# A minibinder against a Nudix hydrolase domain

A methionine on one of the target's helices sits in the middle of this binding site, with charged residues along the helix and loops close by. The target is a Nudix hydrolase domain-containing protein, and the binder is a 70-residue helical minibinder. All structures and outcomes here come from computation, and none has been measured.

Target sequence: MSDSPHQLIADVAQVLLRTNGAALCVRCALDAALAPGQLTVVGGHLEVGEPLDHAARREAMEEVGVLITAEQQEFCGLIHHHDSDGGLDRITAVFVAQSWTGEPYNAEPHKHEGLFWVPMERPSPDCHPYTATIFHMLTHGPSYRAINWPAGGAR

Starting binder sequence: MKRLSKSEKEAALSSLDAVLDAIESSSNSDDLKWYANALLRALKRLEKQGVEGAKSRIKRLEELIEKIDQ

In silico complex, binder last:
């Protein structure tokens, strides 16, 4: 029995949402370790000493080159991902913005093949499953999801 | 692997100018360091791709970051 606190990976997702219901996605490079060739929303890991909301806004600047202020950002929920292969679970804090400064562009062309606006109600089939989960959370709820758990863990 | 086209580089720099102006005009310094550092990295990527004008914007932003730290 471990006496240490359980550890998990924390990351963020920052959805940029147009008034027509389309959300901004990036297409991951074909050689990506996660989601090769698939569509994901802006997101990534925390940096040292970084609050979740700051991390989400920073990732938007790094990946698509826009400024999101705290007043433009809303917290939407948490997704707890179980790692069925025995690795660390992951908590993703999901945020949304409906306005920003600048126009999104592919700011990390070594990681991403391009940007795409995807209707959340009809996600593209090449969306990664985590992207589809985020879209469902934003359109239908609930604001907390536990996914990829053995029987009895998922909600 | 993917490189921005010339028109994409020009649009990116113009868009980041709008971001830089917004940061400079803000009276709220709470989060400016986070935005400024991310913008600095974005401008340095454009400089690495040979975007003319990125260096002067980097210098301008570095000066803003220094003021935020005061």
């Amino acid at each position: 029995m471990s006496d240490s606190p359980h550890q998990l990976i924390a990351d963020v997702a920052q959805v940029l949402l147009r008034t027509n219901g389309a959300a901004l996605c990036v297409r991951c490079a074909l050689d990506a370790a996660l989601a090769p060739g698939q569509l994901t929303v802006v997101g990534g890991h925390l940096e040292v000493g970084e609050p979740l909301d700051h991390a989400a806004r920073r990732e938007a600047m790094e990946e698509v080159g826009v400024l999101i202020t705290a007043e433009q950002q809303e917290f939407c929920g948490l997704i707890h991902h179980h790692d069925s292969d025995g690795g660390l679970d992951r908590i993703t804090a999901v945020f949304v913005a409906q306005s920003w400064t600048g126009e999104p562009y592919n700011a990390e062309p070594h990681k991403h093949e391009g940007l795409f606006w995807v209707p959340m109600e009809r996600p593209s089939p090449d969306c990664h499953p985590y992207t589809a989960t985020i879209f469902h959370m934003l359109t239908h709820g609930p604001s907390y999801r536990a996914i990829n758990w053995p029987a009895g863990g998922a909600r | 692997m993917k490189r921005l086209s010339k028109s994409e580089k020009e649009a990116a720099l113009s868009s980041l100018d709008a971001v830089l102006d917004a940061i400079e005009s803000s009276s709220n310094s709470d989060d400016l360091k986070w935005y400024a550092n991310a913008l600095l990295r974005a401008l340095k990527r454009l400089e690495k791709q040979g975007v003319e004008g990125a260096k002067s914007r980097i210098k301008r932003l570095e000066e803003l970051i220094e003021k935020i730290d005061q």

That methionine is target M61, touched at the start by binder V19, A38 and L39. The binder's helix 1 lies along the target loops holding L67 and Y105, while its helix 2 faces target H54, R57 and E62. Every mutation is in the binder, and each mutant is compared with the template, the best design up to that point.

## Helix 2 and the ends of the interface

As for A42L, the binder is predicted to bind about as well as before. The helix 2 alanine only grazes target Y105, whereas leucine rests against target M61, Y105 and A107. Binder L16 meanwhile loses target G65 and Y105, so the gain and loss may cancel. The template keeps A42.

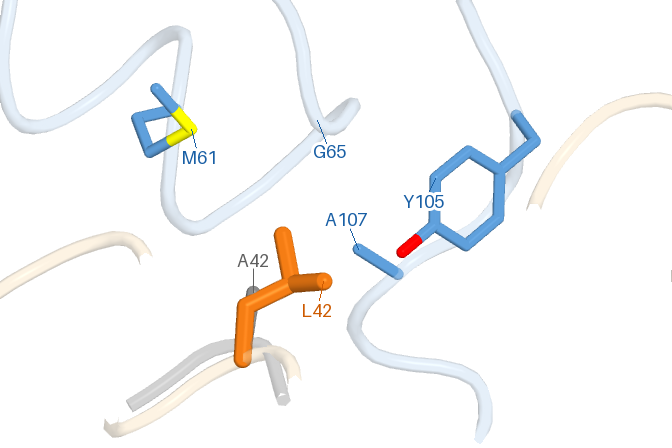
A42L beside target M61, G65, Y105 and A107, with the old side chain gray, the new one orange and target residues blue. Dashes in these pictures mark polar contacts in a single prediction; the text counts only contacts that most of the models share.

Swap in A12N and R41K, and the binder is expected to end up weaker. In the template, A12 on helix 1 lies against target Y105, and R41 on helix 2 forms salt bridges with target E47 and E62, despite the like charge of target R58 nearby. Lysine keeps the charge but lacks arginine's broad hydrogen-bonding group, and asparagine is larger and more polar than alanine. The mutant has no reliable placement, so either could be responsible.

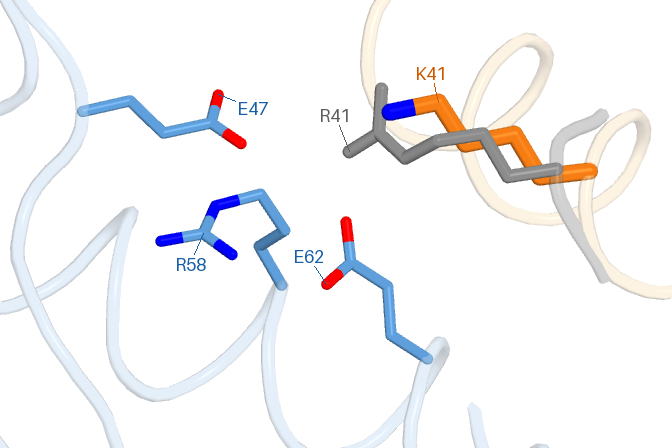
R41K with target E47, R58 and E62.

In complex with the target, R45M is predicted to reduce affinity sharply. The helix 2 arginine lies against target E108 and forms a salt bridge with it, and the mutant cannot be docked with confidence. Methionine is long and flexible but uncharged, which suggests that arginine's polar tip matters here.

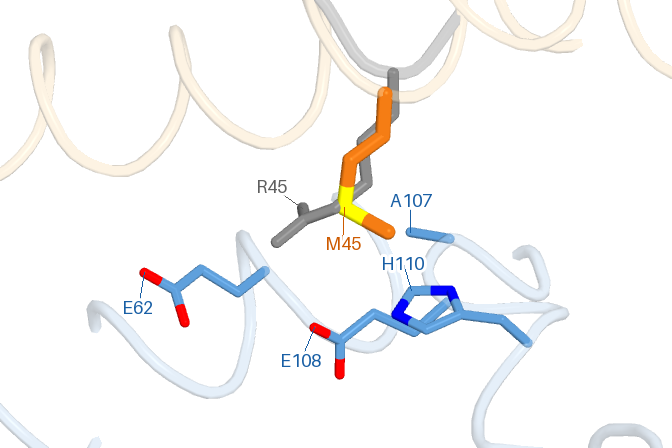
R45M, with the mutant laid onto the earlier design's pose, near target E62, A107, E108 and H110.

For K2I with A22P, the computed verdict is a greatly impaired binder. K2, in the N-terminal loop, touches target P109 and E113, while A22 on helix 1 only brushes target L67 and T101. Isoleucine removes a positive charge beside a glutamate, and proline tends to disrupt a helix. With no dependable model of the complex, both remain suspects.

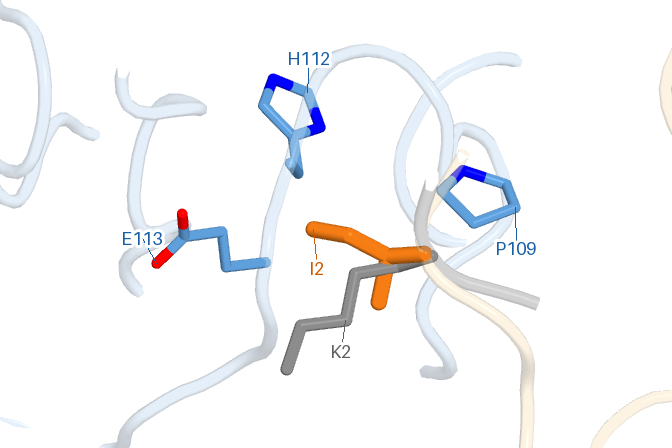
K2I near target P109, H112 and E113.

## Around the target's Y105 loop

What L4Y and L16A do to predicted binding is leave it about as it is, and the template stands. Binder L4, in the N-terminal loop, contacts target Y105 and N106; tyrosine instead reaches P109 and hydrogen-bonds to the A107 backbone. Alanine at 16 gives up the leucine's contacts with target G65 and Y105. Binder S15 gains target Y105, and binder W34 gains target R58 but loses its hydrogen bond to H54. Binder R45 also loses its salt bridge to target E108, so that bridge alone seems unlikely to explain the arginine's value.

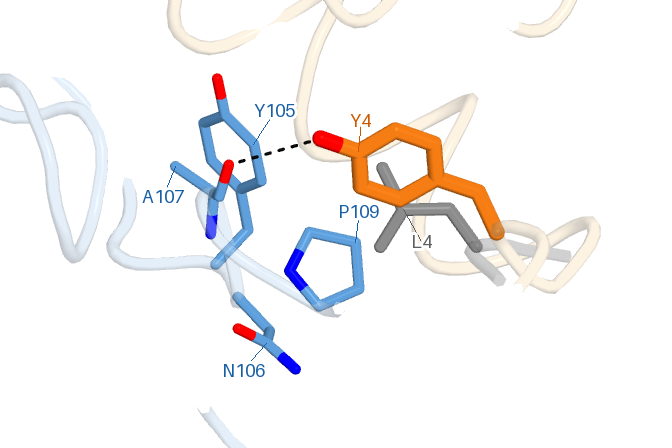
L4Y with target Y105, N106, A107 and P109.

For the binder carrying L46F, modelled association is disfavored relative to the template. On helix 2, phenylalanine settles against target Y105, which leucine hardly reaches, and binder A22 gains target T101. However, binder L16 leaves target G65 and Y105, and the R45 salt bridge disappears. The ring may displace its neighbors, although similar losses accompany the neutral mutants above.

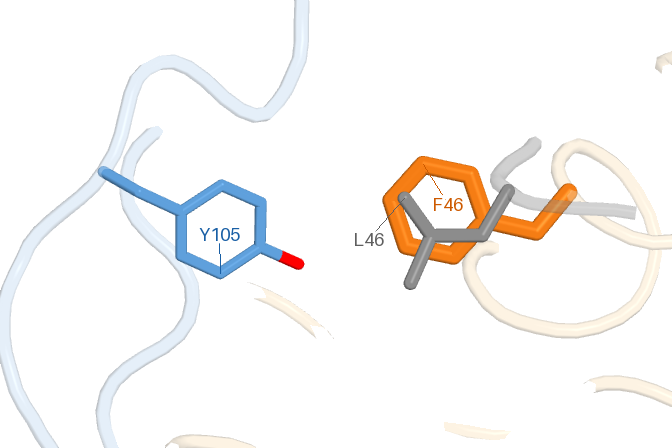
L46F beside target Y105.

As for L16F with R45Y, the binder is predicted to bind far worse, and its position on the target is uncertain. Phenylalanine adds bulk where leucine meets target G65 and Y105, and tyrosine removes the charge facing target E108. The result agrees with R45M, but L16F may contribute too.

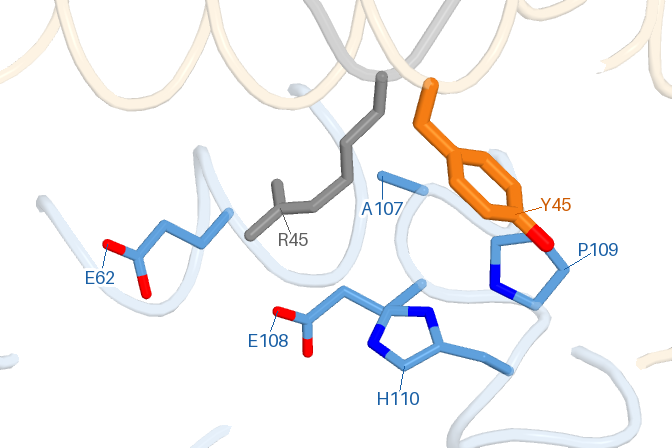
R45Y near target E62, A107, E108, P109 and H110.

Swap in S15T and R45D, and the prediction is a weaker binder with no settled pose. S15 on helix 1 sits against target G102 and hydrogen-bonds to the E103 backbone. Threonine's extra methyl could crowd that close approach, while aspartate puts a negative charge where arginine paired with target E108.

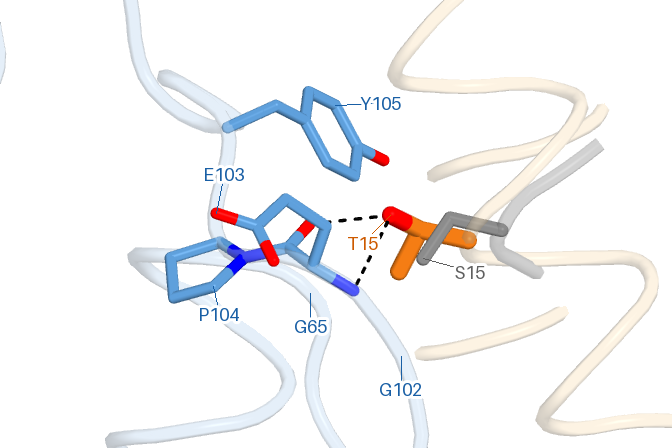
S15T with target G65, G102, E103, P104 and Y105.

Together, K2S, L39W and R45K are an affinity-reducing change in the models. Serine at 2 loses the contacts with target P109 and E113. Tryptophan on helix 2 keeps target M61 and adds L67, but binder V19 loses M61 and binder L16 loses target G65 and Y105. Lysine at 45 only skims target A107 and E108, hinting that charge alone does not replace arginine, though the three effects cannot be separated.

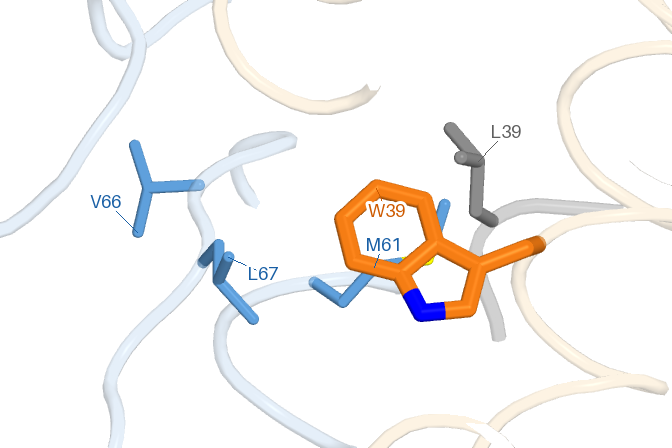
L39W against target M61, V66 and L67.

## The patch around target M61 and L67

For A22F, the predicted verdict is a greatly improved binder, which becomes the template. Where alanine scarcely reaches target L67 and T101, phenylalanine lies against L67 and T69. Binder S15 gains target Y105 and binder Y35 gains target T69. The ring probably covers nonpolar surface that alanine left open. That apparently outweighs losing the binder's D31 salt bridge to target R57, its Y35 hydrogen bond to the I68 backbone and its L39 contact with M61.

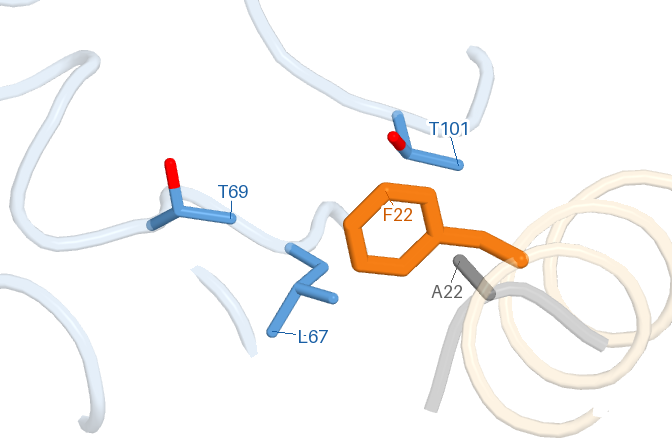
A22F with target L67, T69 and T101.

What A11R, V19I and Y35E do to predicted binding is strengthen it, and all three enter the template. Position 11 on helix 1 makes no lasting contact either way. Isoleucine at 19 keeps valine's contacts with target M61, L67 and T101 and adds V66 and G102. On helix 2, glutamate gives up tyrosine's contact with target T69 and hydrogen bond to the A70 backbone, but stays on L67 and forms a salt bridge with R57. Binder L39 also regains target M61. Fuller packing and the new charge pair are both plausible causes.

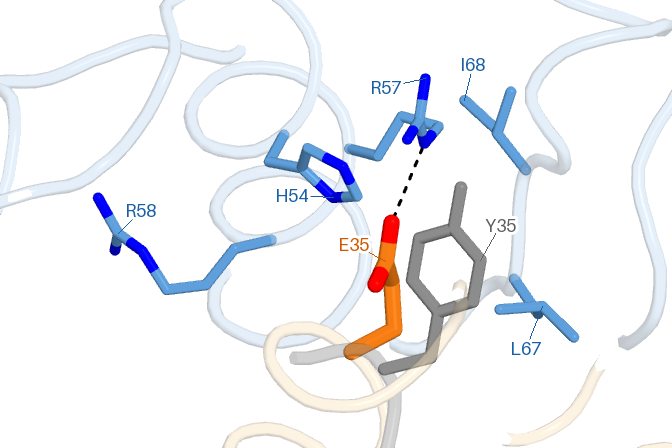
Y35E, with the old binder laid onto the new pose, near target H54, R57, R58, L67 and I68.

For the binder carrying A12S, I19L and R41W, predicted association is strongly disfavored, and no trustworthy pose emerges. Serine puts a hydroxyl next to target Y105, leucine reshapes the side chain lying between target M61 and T101, and tryptophan cannot form salt bridges with target E47 and E62. Any of these could matter.

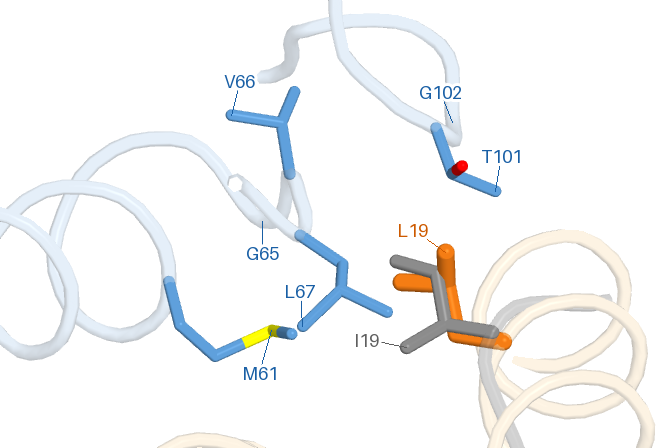
I19L among target M61, G65, V66, L67, T101 and G102.

As for L4I, I19W and R45N, the binder is expected to bind far worse, again without a clear placement. Isoleucine changes the shape of the residue touching target Y105 and N106, and tryptophan may be too large for the space at 19. In this template, R45 hydrogen-bonds to the target A107 backbone, which the shorter asparagine may not reach.

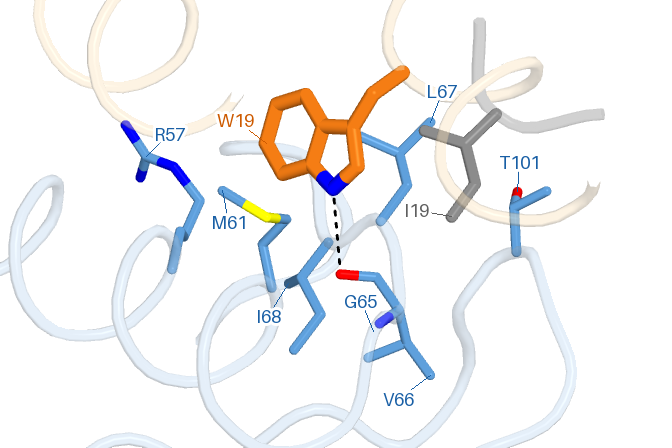
I19W among target R57, M61, G65, V66, L67, I68 and T101.

## Facing target Y105 and R58

Swap in E8N and the binder ends up weaker in the prediction. The helix 1 glutamate has no persistent partner, and asparagine comes only lightly against target Y105 and N106. Binder L16 loses target G65 and Y105, but it also does so in neutral mutants, so the contacts leave this result largely unexplained.

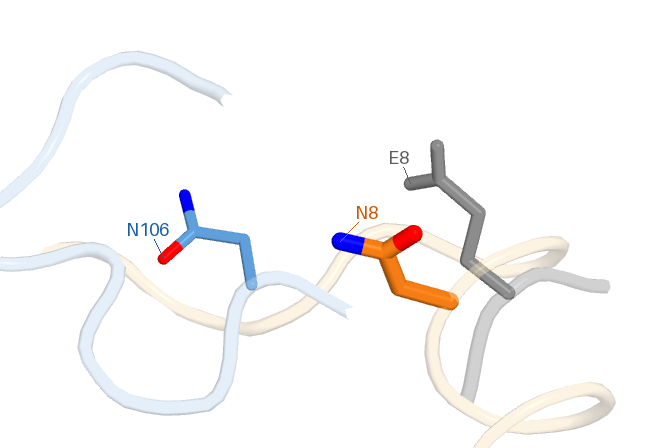
E8N near target N106.

In the modelled complex, A12F with R41F reduces affinity greatly. Phenylalanine at 12 still touches target Y105, but binder L4 loses target Y105 and N106, and binder L16 loses target G65, while binder S15 gains target G102. Phenylalanine at 41 holds no contact, so the salt bridges to target E47 and E62 are gone. Crowding at 12 and lost charge at 41 are both credible explanations.

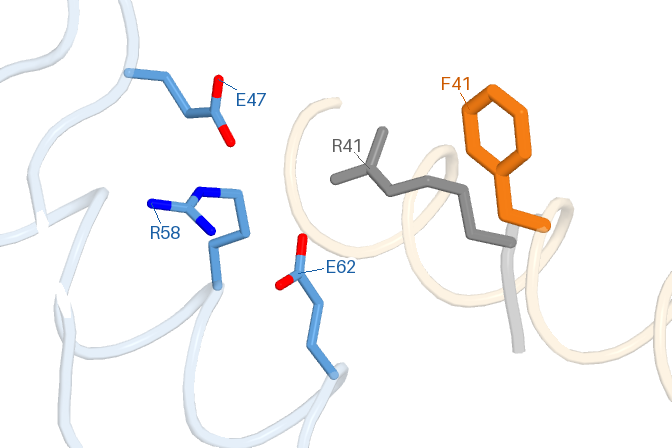
R41F with target E47, R58 and E62.

For A38L with D69E, the computed verdict is an improved binder, and both mutations are kept. On helix 2, leucine retains alanine's contact with target M61 and extends to R58, whose long side chain offers nonpolar surface. Binder position 69, on helix 3, stays away from the target. Elsewhere, binder L4 moves from target Y105 and N106 to P109, R11 reaches Y105, S15 hydrogen-bonds to the G65 backbone, and L16 leaves G65. The leucine is the more direct explanation, but it is not tested alone.

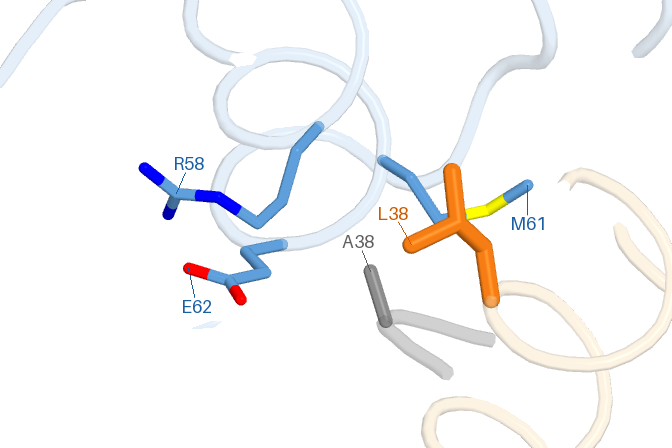
A38L with target R58, M61 and E62.

What A12G and N28P are predicted to do to binding is strengthen it, and this mutant becomes the template. Glycine has less contact with target Y105 than alanine, and position 28, in the loop before helix 2, has no steady partner. Binder D31 regains its salt bridge with target R57, while R11 loses target Y105 and F22 loses target T101. Proline may stiffen the loop, or glycine may let helix 1 sit closer. The latter would fit the poor showing of mutants with larger residues at 12, though all carry other mutations.

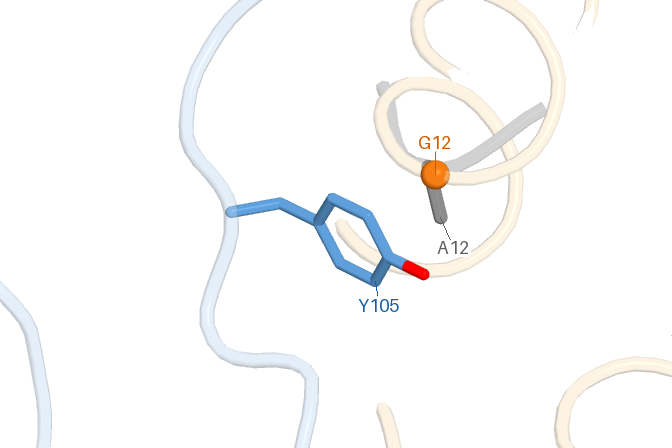
A12G beside target Y105.

## Helix 1 against target G65 and V66

For the binder carrying K2N and I19L, association is predicted to be less favorable than for the template. Lysine here touches target P109 and H110 and forms a salt bridge with E113; asparagine keeps only H110. Leucine at 19 retains target M61, L67 and T101 but misses V66. Binder S15 loses target G102 and its hydrogen bond to the G65 backbone, although F22 regains target T101. The lost charge, the altered branching or both could be responsible.

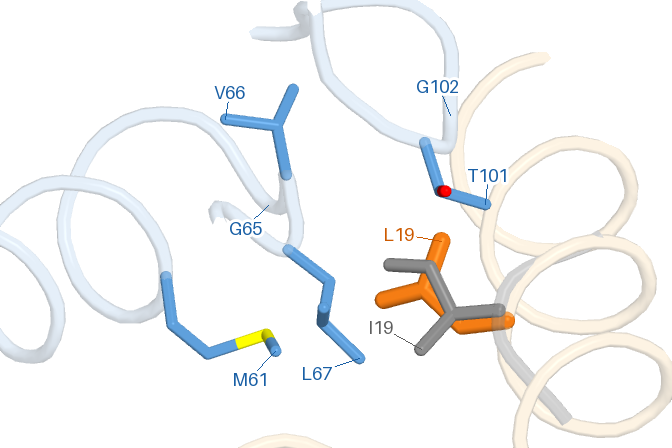
I19L with target M61, G65, V66, L67, T101 and G102.

As for S15G with I19N, the binder ends up binding worse in the models. Serine hydrogen-bonds to the backbone of target G65 and E103 and lies against G102, E103 and Y105, whereas glycine only grazes G102 and E103. Asparagine at 19 keeps target L67 and T101 and makes its own hydrogen bond to the G65 backbone, but leaves M61 and V66. Binder L39 picks up target M61. These gains apparently do not repay the lost hydroxyl and nonpolar packing.

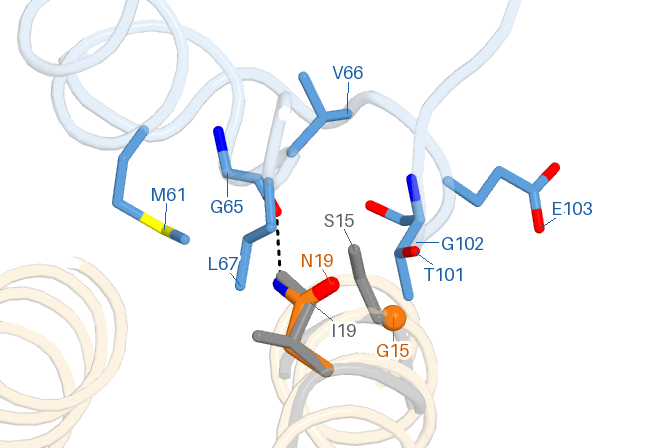
I19N and S15G with target M61, G65, V66, L67, T101, G102 and E103.

## What this target wants

The best design overall is the template reached with A12G and N28P, which also carries A11R, V19I, A22F, Y35E, A38L and D69E. It is predicted to bind far better than the starting binder, with a confidently modelled interface.

Final binder sequence: MKRLSKSEKERGLSSLDAILDFIESSSPSDDLKWEANLLLRALKRLEKQGVEGAKSRIKRLEELIEKIEQ

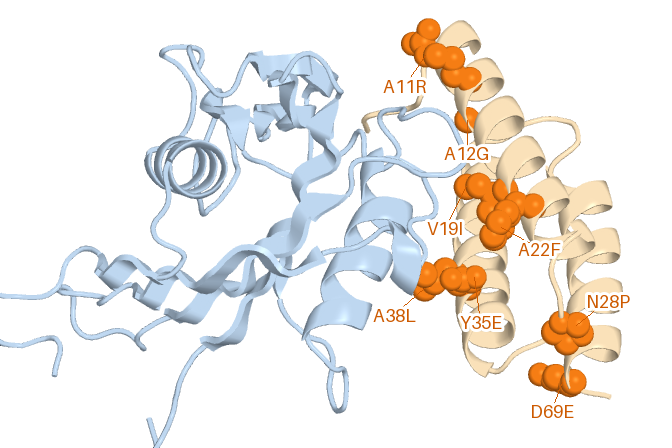
The whole final complex, with the target pale blue, the binder pale orange and side chains that differ from the start as orange spheres.

The predictions favor nonpolar cover over target M61 and L67. The clearest evidence is for an aromatic ring at binder position 22, lying on target L67 and T69. Isoleucine at 19 and leucine at 38 extend that cover, though each arrives with other mutations. Beside them, binder D31 and E35 offer negative charge to target R57, and W34 rests on target H54 and R57.

Along the target's loops, the models favor serine at binder 15 for backbone hydrogen bonds, a very small residue at 12, and lysine at 2 to pair with target E113. Arginine at 45 is worth keeping: every mutant replacing it is predicted to bind worse, even though its partner shifts and ends up as target E62. The same trend holds more tentatively for R41, which is only ever changed alongside position 12 and is not among the final contacts.

The predictions argue against extra bulk at binder 12 or 46 facing target Y105. More tentatively, they argue against leucine, tryptophan or asparagine at 19 and proline within helix 1. A new contact is not enough by itself, since a larger side chain can gain one while its neighbors lose theirs.